How can a binder cover a surface where greasy side chains lie among acids, bases and exposed backbone? Burying hydrocarbon is favorable, but any polar group buried with it needs a partner to replace water. That is the problem posed by the strands and loops of this site on 30S ribosomal protein S17 from the Patescibacteria group.

Target sequence: MKTYLATVVANKMPKTVVVERVIKKTHPIYKKVLLREHRLKVHTEEPLNIGDVVEIAQTRPLSKDKHFRVVSKVSLEKKV

The starting binder is a 112-residue nanobody: EVQLVESGGGLVQAGGSLRLSCVASGIITDYTPMAWYRQPPGNERDWVATIYDDHITYADSVKGRFTVSRDNAKNTLYLQMNSLEPEDTATYYCWDRNNGIWGQGTLVTVSS

Backbone model:
Amino acid sequence: MKTYLATVVANKMPKTVVVERVIKKTHPIYKKVLLREHRLKVHTEEPLNIGDVVEIAQTRPLSKDKHFRVVSKVSLEKKV
Amino acid sequence: EVQLVESGGGLVQAGGSLRLSCVASGIITDYTPMAWYRQPPGNERDWVATIYDDHITYADSVKGRFTVSRDNAKNTLYLQMNSLEPEDTATYYCWDRNNGIWGQGTLVTVSS
Repeated sequence: MKTYLATVVANKMPKTVVVERVIKKTHPIYKKVLLREHRLKVHTEEPLNIGDVVEIAQTRPLSKDKHFRVVSKVSLEKKV
Repeated sequence: EVQLVESGGGLVQAGGSLRLSCVASGIITDYTPMAWYRQPPGNERDWVATIYDDHITYADSVKGRFTVSRDNAKNTLYLQMNSLEPEDTATYYCWDRNNGIWGQGTLVTVSS
């Protein structure tokens, strides 16, 4: 399952957060690496705070605008 | 056991710049999710920026003006703040998400 990192930027909707991905793009003419920001709605079963880093994955469409869901939250895990 | 100490705050005029530092007493790595938050006087704590590995994100209100960086050899997270506005006045906190801890905060006051 392919996962992507994203940061929660809005959390006011039920079971839905808006997240932001940062995508590296190479300009086809100038060959420079550019950073592009992309926001999308993702489904979540757990509450999330603005600023949380999450892993998201594509899923079957849950609504017109929701094709991704939160798989896990990056943070709060302690390793021994 | 991990402690976070913010510094670099102060009084600055609008349009000015400051660099904040957050020094961790424990080891931080690229895979330590860290963030900056700020609390304006009389308001709730607001998210400013998050860093995890090479994934860096900013709140809309600070994009293009603030830059986060990290020096793992010094266990230090930085916040470079440019083009400061009076609305940026707040106590700035760093946050280590793995350990769920906050620093003590450093006050930034931007005068008009």

Every structure and outcome described here is computed, and none is measured. Numbering runs sequentially along each chain, without an antibody scheme. Each variant makes swaps in the best binder so far, the incumbent, and is compared with it.

## Variant 1: positions 33 and 52

What do Pro33→Val in CDR1 and Tyr52→Asp in CDR2 do? The predicted effect is strongly negative. In the starting design, Pro33 rests against the target's Val74 and Ser75, and Tyr52 covers its Leu5, Val53 and Val74. The variant has no reliable docked structure. A carboxylate plausibly suits that hydrophobic patch poorly, though either swap could be responsible.

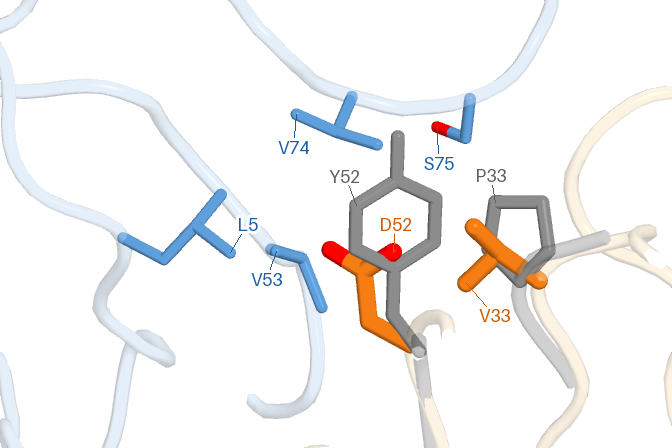
Tyr52→Asp and Pro33→Val, overlaid on the earlier pose, with old side chains gray, new ones orange, and the target's Leu5, Val53, Val74 and Ser75 blue. These views use one predicted model apiece and draw its polar contacts as dashes; the text goes by what most predictions agree on, which may be fewer bonds.

## Variant 2: positions 33, 52 and 99

How about Pro33→Met and Tyr52→Ile, with Asn99→Glu in CDR3? This variant underperforms in silico. Asn99 has no lasting contact to lose, while the other swaps replace rings that lie on the target's Val74. Both replacements are hydrophobic, so shape may matter, but the binder's placement is too uncertain to tell.

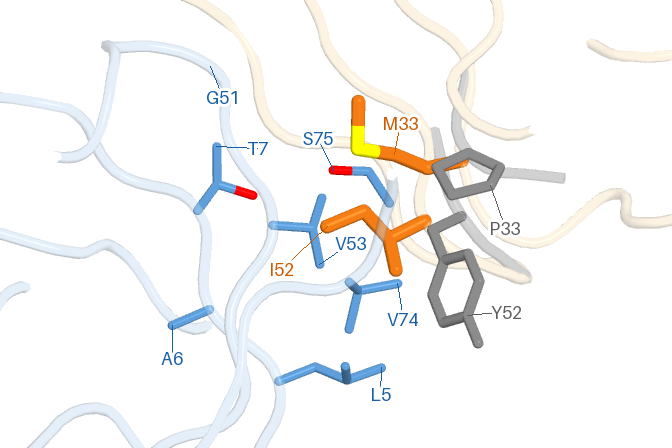
Tyr52→Ile and Pro33→Met, overlaid on the earlier pose near the target's Leu5, Val53, Val74 and Ser75.

## Variant 3: positions 33, 50 and 98

What follows from Pro33→Ala, Thr50→Leu in CDR2 and Asn98→His in CDR3? The variant underperforms badly in silico, with no dependable pose. The binder's Thr50 hydrogen-bonds to the backbone of the target's Gly51, which a leucine side chain cannot do. Asn98 only grazes the target's Ser75, Leu76 and Glu77.

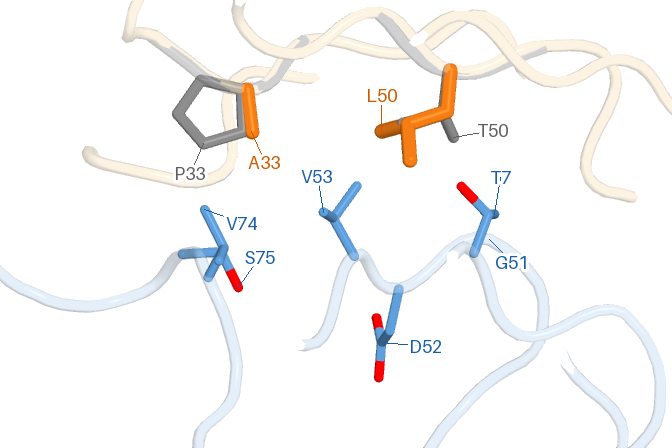
Thr50→Leu and Pro33→Ala, overlaid on the earlier pose near the target's Gly51, Val53 and Val74.

## Variant 4: positions 50 and 98

And Thr50→Val with Asn98→His? The predicted effect is strongly negative, and the docking is again unresolved. Valine has nearly threonine's shape but lacks the hydroxyl that bonds to the target's Gly51. That suggests the hydroxyl matters, although His98 is present in both this variant and the previous one and could also be the cause.

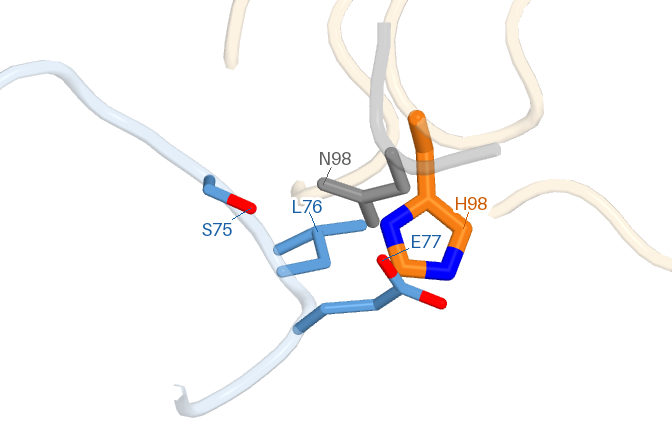
Asn98→His beside the target's Ser75, Leu76 and Glu77.

## Variant 5: positions 52 and 98

How does Tyr52→Ile fare with Asn98→Asp? In silico, the pair underperforms by a wide margin. The aromatic cover over the target's Leu5, Val53 and Val74 is removed, and an acid is introduced where it might be repelled by the target's Glu77. With no trustworthy pose, both explanations remain conjecture.

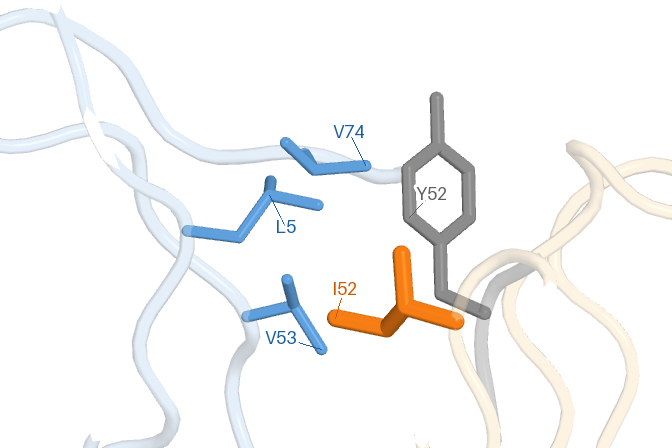
Tyr52→Ile, overlaid on the earlier pose near the target's Leu5, Val53 and Val74.

## Variant 6: positions 50 and 57

What comes of Thr50→Ser and Thr57→Val, both in CDR2? The predicted effect is positive, and this becomes the incumbent. Ser50 keeps the hydrogen bond to the target's Gly51 backbone with one less methyl group. Val57 gives up threonine's hydrogen bond to the target's Thr7, but still packs there and also reaches Glu20. The extra nonpolar contact or the slimmer residue 50 may explain the gain. Meanwhile, the binder's Arg97 now lies near the target's Lys73, another positive charge.

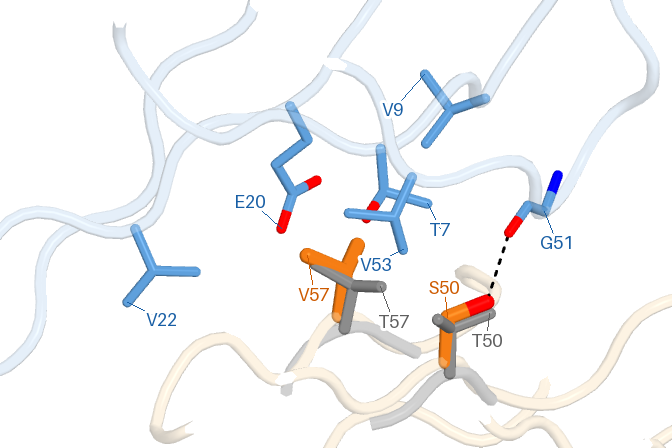
Thr57→Val and Thr50→Ser with the target's Thr7, Glu20 and Gly51.

## Variant 7: positions 54 and 57

Do Asp54→Leu and Val57→Ile in CDR2 change anything? The predicted effect is neutral, so the incumbent stays. Asp54's salt bridge to the target's Lys24 disappears, and Leu54 finds no steady partner. The longer Ile57 adds the target's Arg21 to its contacts with Thr7 and Glu20. Either the loss and gain cancel, or neither matters much.

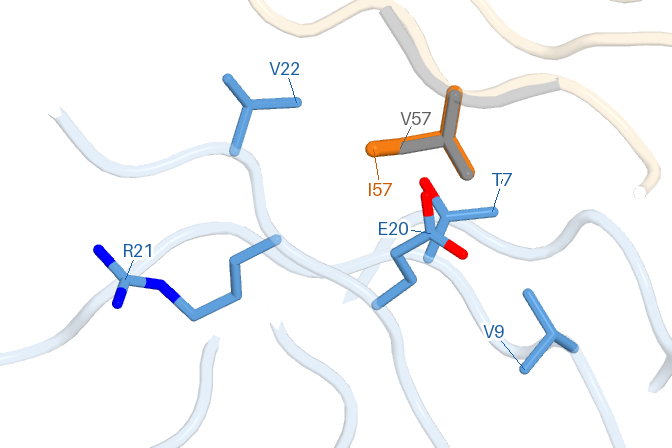
Val57→Ile with the target's Thr7, Glu20 and Arg21.

## Variant 8: position 55

What does His55→Trp in CDR2 do alone? Its predicted effect is strongly negative. His55 fits against the target's Leu5, Ala6 and Val53 and hydrogen-bonds to Thr7. With tryptophan, no convincing pose emerges, perhaps because the larger ring system cannot occupy the same space.

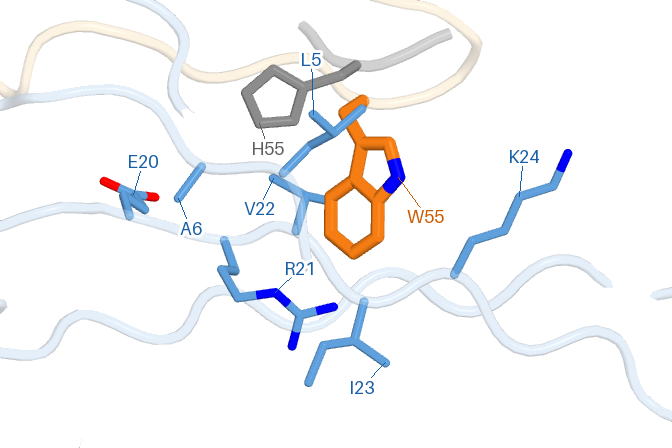
His55→Trp near the target's Leu5, Ala6, Val22 and Ile23.

## Variant 9: position 97

What about Arg97→Gln in CDR3? It outperforms the incumbent in silico and replaces it. Arginine forms a salt bridge with the target's Asp52 but also presses against its like-charged Lys73. Glutamine instead packs against the target's Asp52 and Val53 and hydrogen-bonds to the backbone of Val53 and Val74. A neutral amide can both donate and accept hydrogen bonds, and those bonds, plus relief from repulsion, probably outweigh the lost salt bridge.

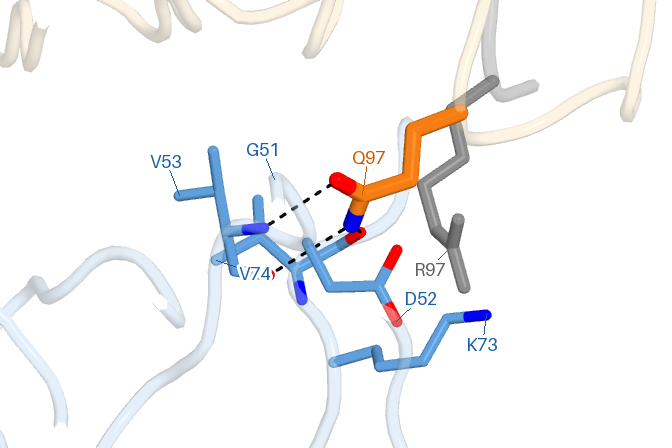
Arg97→Gln with the target's Asp52, Val53, Lys73 and Val74.

## Variant 10: positions 31 and 50

How do Tyr31→Gly in CDR1 and Ser50→Met fare? They underperform severely in silico, leaving the binder's position uncertain. Tyr31 only brushes the target's Leu76, though glycine could loosen the loop. Methionine replaces the hydroxyl bonded to the target's Gly51 with a long nonpolar chain, which may be the greater cost.

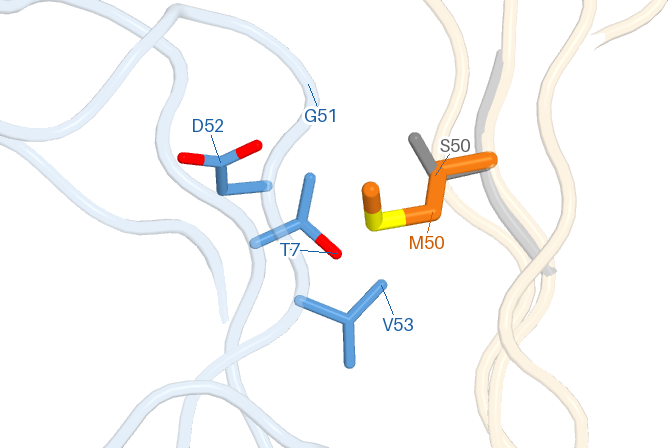
Ser50→Met, overlaid on the earlier pose near the target's Thr7, Gly51 and Val53.

## Variant 11: position 98

What is the effect of Asn98→Ile? In silico it roughly ties the incumbent and is not kept. Asn98 by now packs against the target's Ser75 and Leu76 and hydrogen-bonds to the Leu76 backbone. Isoleucine keeps the packing without the bond, so hydrophobic contact seems a fair exchange.

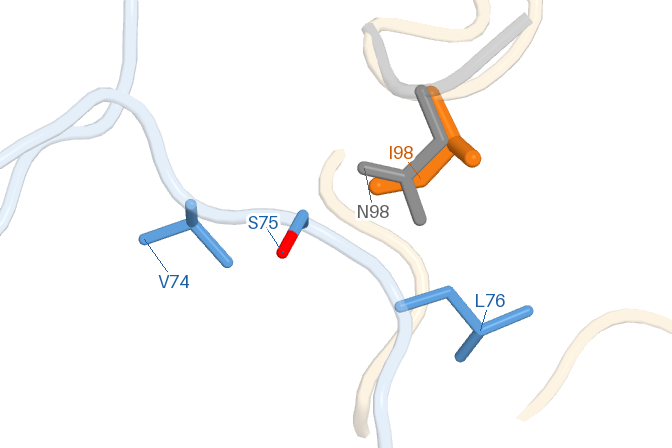
Asn98→Ile with the target's Val74, Ser75 and Leu76.

## Variant 12: positions 50 and 57

What happens with Ser50→Tyr and Val57→Tyr? The predicted effect is strongly negative, and no credible complex results. Two large rings replace small residues that sit against the target's Gly51, Thr7 and Glu20. Crowding is a likely cause, and tyrosine's hydroxyl is probably too far out to stand in for serine's.

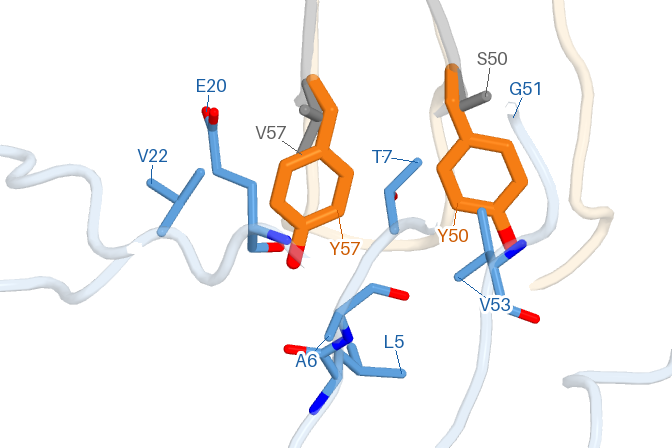
Val57→Tyr and Ser50→Tyr, overlaid on the earlier pose near the target's Thr7, Glu20 and Gly51.

## Variant 13: positions 33 and 56

What of Pro33→Ile with Ile56→Val in CDR2? This variant underperforms heavily in silico. Ile33 adds the target's Val53 to proline's contact with Val74, and residue 56 skims the target's Val22 either way. However, the binder's Tyr52 leaves Val74 and bonds to the Leu5 backbone, while its His55 moves from Leu5 and Ala6 to Val22. One added contact may come at the price of unsettling CDR2.

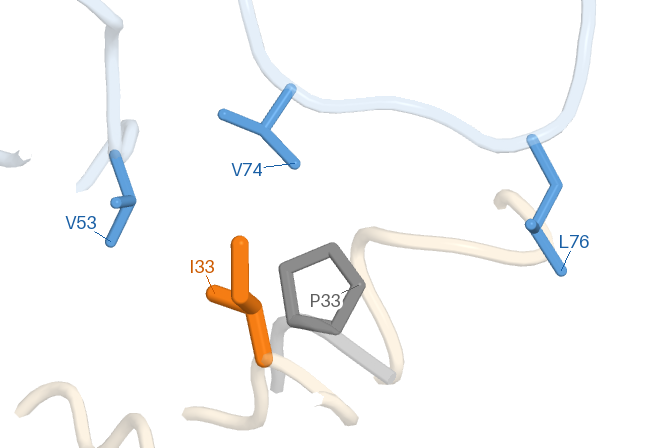
Pro33→Ile with the target's Val53, Val74 and Leu76.

## Variant 14: positions 55 and 100

How does His55→Trp do alongside Gly100→Arg in CDR3? The predicted effect is negative. Trp55 lies on the target's Val22 and Ile23, abandoning histidine's contacts with Leu5, Ala6 and Thr7. Arg100 makes a salt bridge to the target's Glu77, where glycine has no steady contact. That apparently fails to compensate for a ring that does not fit histidine's place.

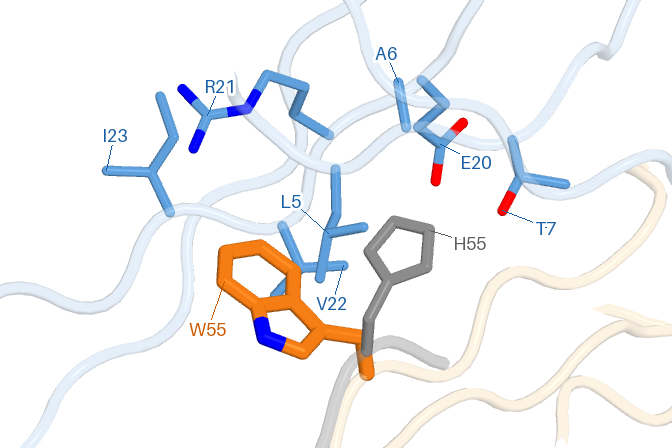
His55→Trp with the target's Leu5, Ala6, Thr7, Val22 and Ile23.

## Variant 15: positions 32 and 50

And Thr32→Val in CDR1 with Ser50→Gln? The pair falls far short of the incumbent in silico. Residue 32 stays at the fringe of the target's Leu76. Gln50 hydrogen-bonds to the target's Thr7 and packs against Thr7 and Val53, but the bond to Gly51 is gone. Polarity alone seems insufficient here, although the CDR1 swap may contribute.

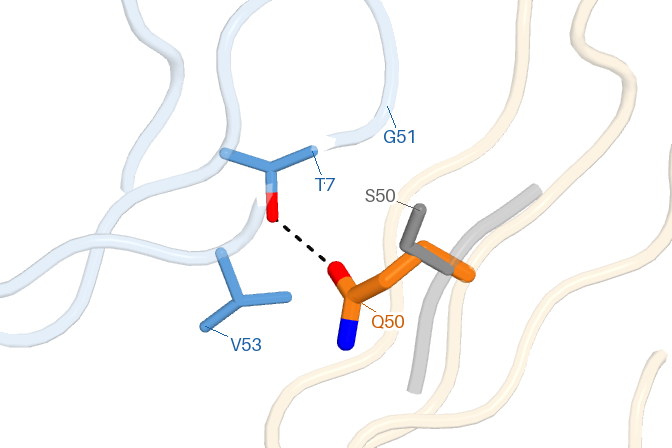
Ser50→Gln with the target's Thr7, Gly51 and Val53.

## Variant 16: positions 52, 54 and 98

What do Tyr52→Val, Asp54→Trp and Asn98→Ile do together? They outperform the incumbent in silico, and all three carry forward. Val52 leaves tyrosine's hydrophobic patch and meets the target's Lys78. Trp54 trades the Lys24 salt bridge for broad contact with the target's Val22, Ile23, Lys24, Leu35 and Val80. Ile98 loses asparagine's backbone bond but lies along the target's Ser75, Leu76 and Glu77.

The binder's Thr29 and Tyr31 also gain contact with Glu77, while its His55 loses the bond to Thr7. Tryptophan's broad face suits the nonpolar surface it covers, and Ile98 alone is neutral, but no single swap can take the credit.

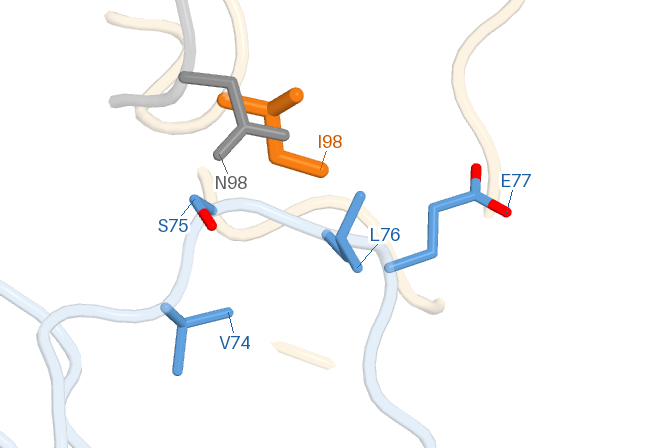
Asn98→Ile with the target's Ser75, Leu76 and Glu77.

## Variant 17: positions 52, 56 and 98

What follows from Val52→Ile, Ile56→Val and Ile98→Leu? The predicted effect is strongly negative. Ile52 contacts the target's Leu5 and Val53 instead of Lys78, and residue 56 remains marginal. Leu98 keeps the target's Ser75 and Leu76 but loses Glu77, as do the binder's Thr29 and Tyr31. These modest changes in shape seem to weaken the predicted hold on the target's C-terminal tail.

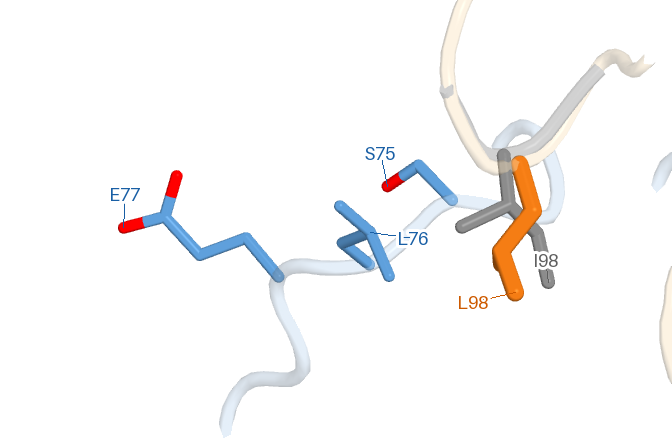
Ile98→Leu with the target's Ser75, Leu76 and Glu77.

## What the predictions favor

The best design is variant 16, which far outperforms the start in silico and has a confidently modelled interface. It carries Thr50→Ser, Tyr52→Val, Asp54→Trp, Thr57→Val, Arg97→Gln and Asn98→Ile.

Its sequence: EVQLVESGGGLVQAGGSLRLSCVASGIITDYTPMAWYRQPPGNERDWVASIVDWHIVYADSVKGRFTVSRDNAKNTLYLQMNSLEPEDTATYYCWDQINGIWGQGTLVTVSS

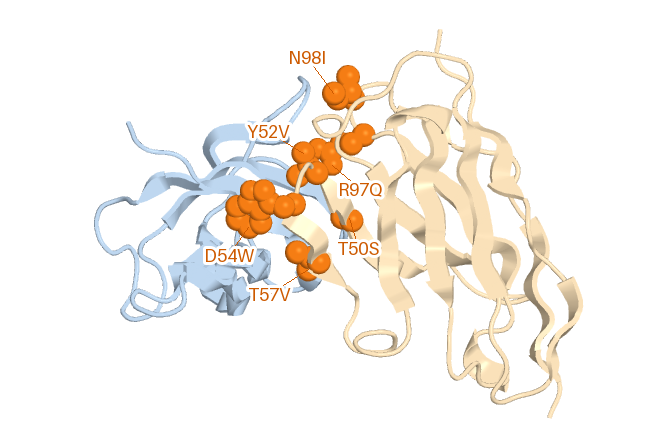
The whole complex, with the target pale blue, the binder pale orange, and side chains that differ from the start as orange spheres.

The framework contacts, never varied, persist from the start. The binder's Trp47 covers the target's Thr7, Val9, Ile50 and Gly51, and its Tyr37 bonds to the Ile50 backbone. Its Asp60 pairs with the target's Arg39, and its Lys63 with Glu20 and Glu37.

In the loops, the predictions favor a small hydroxyl at binder position 50 for the target's Gly51 backbone, and a neutral amide at 97 for the backbone of Val53 and Val74. They favor proline at 33, histidine at 55 and a branched aliphatic residue at 57. Trp54, Val52 and Ile98 are favored as a set, with the tryptophan spread over the target's hydrophobic side chains and CDR1 engaging the tail from Glu77 to Lys79.

The predictions disfavor tryptophan at binder position 55 and arginine at 97, beside the target's Lys73. Nonpolar or long residues at 50, aspartate or isoleucine at 52, and replacements for Pro33 are also best avoided, though that evidence comes only from combined swaps.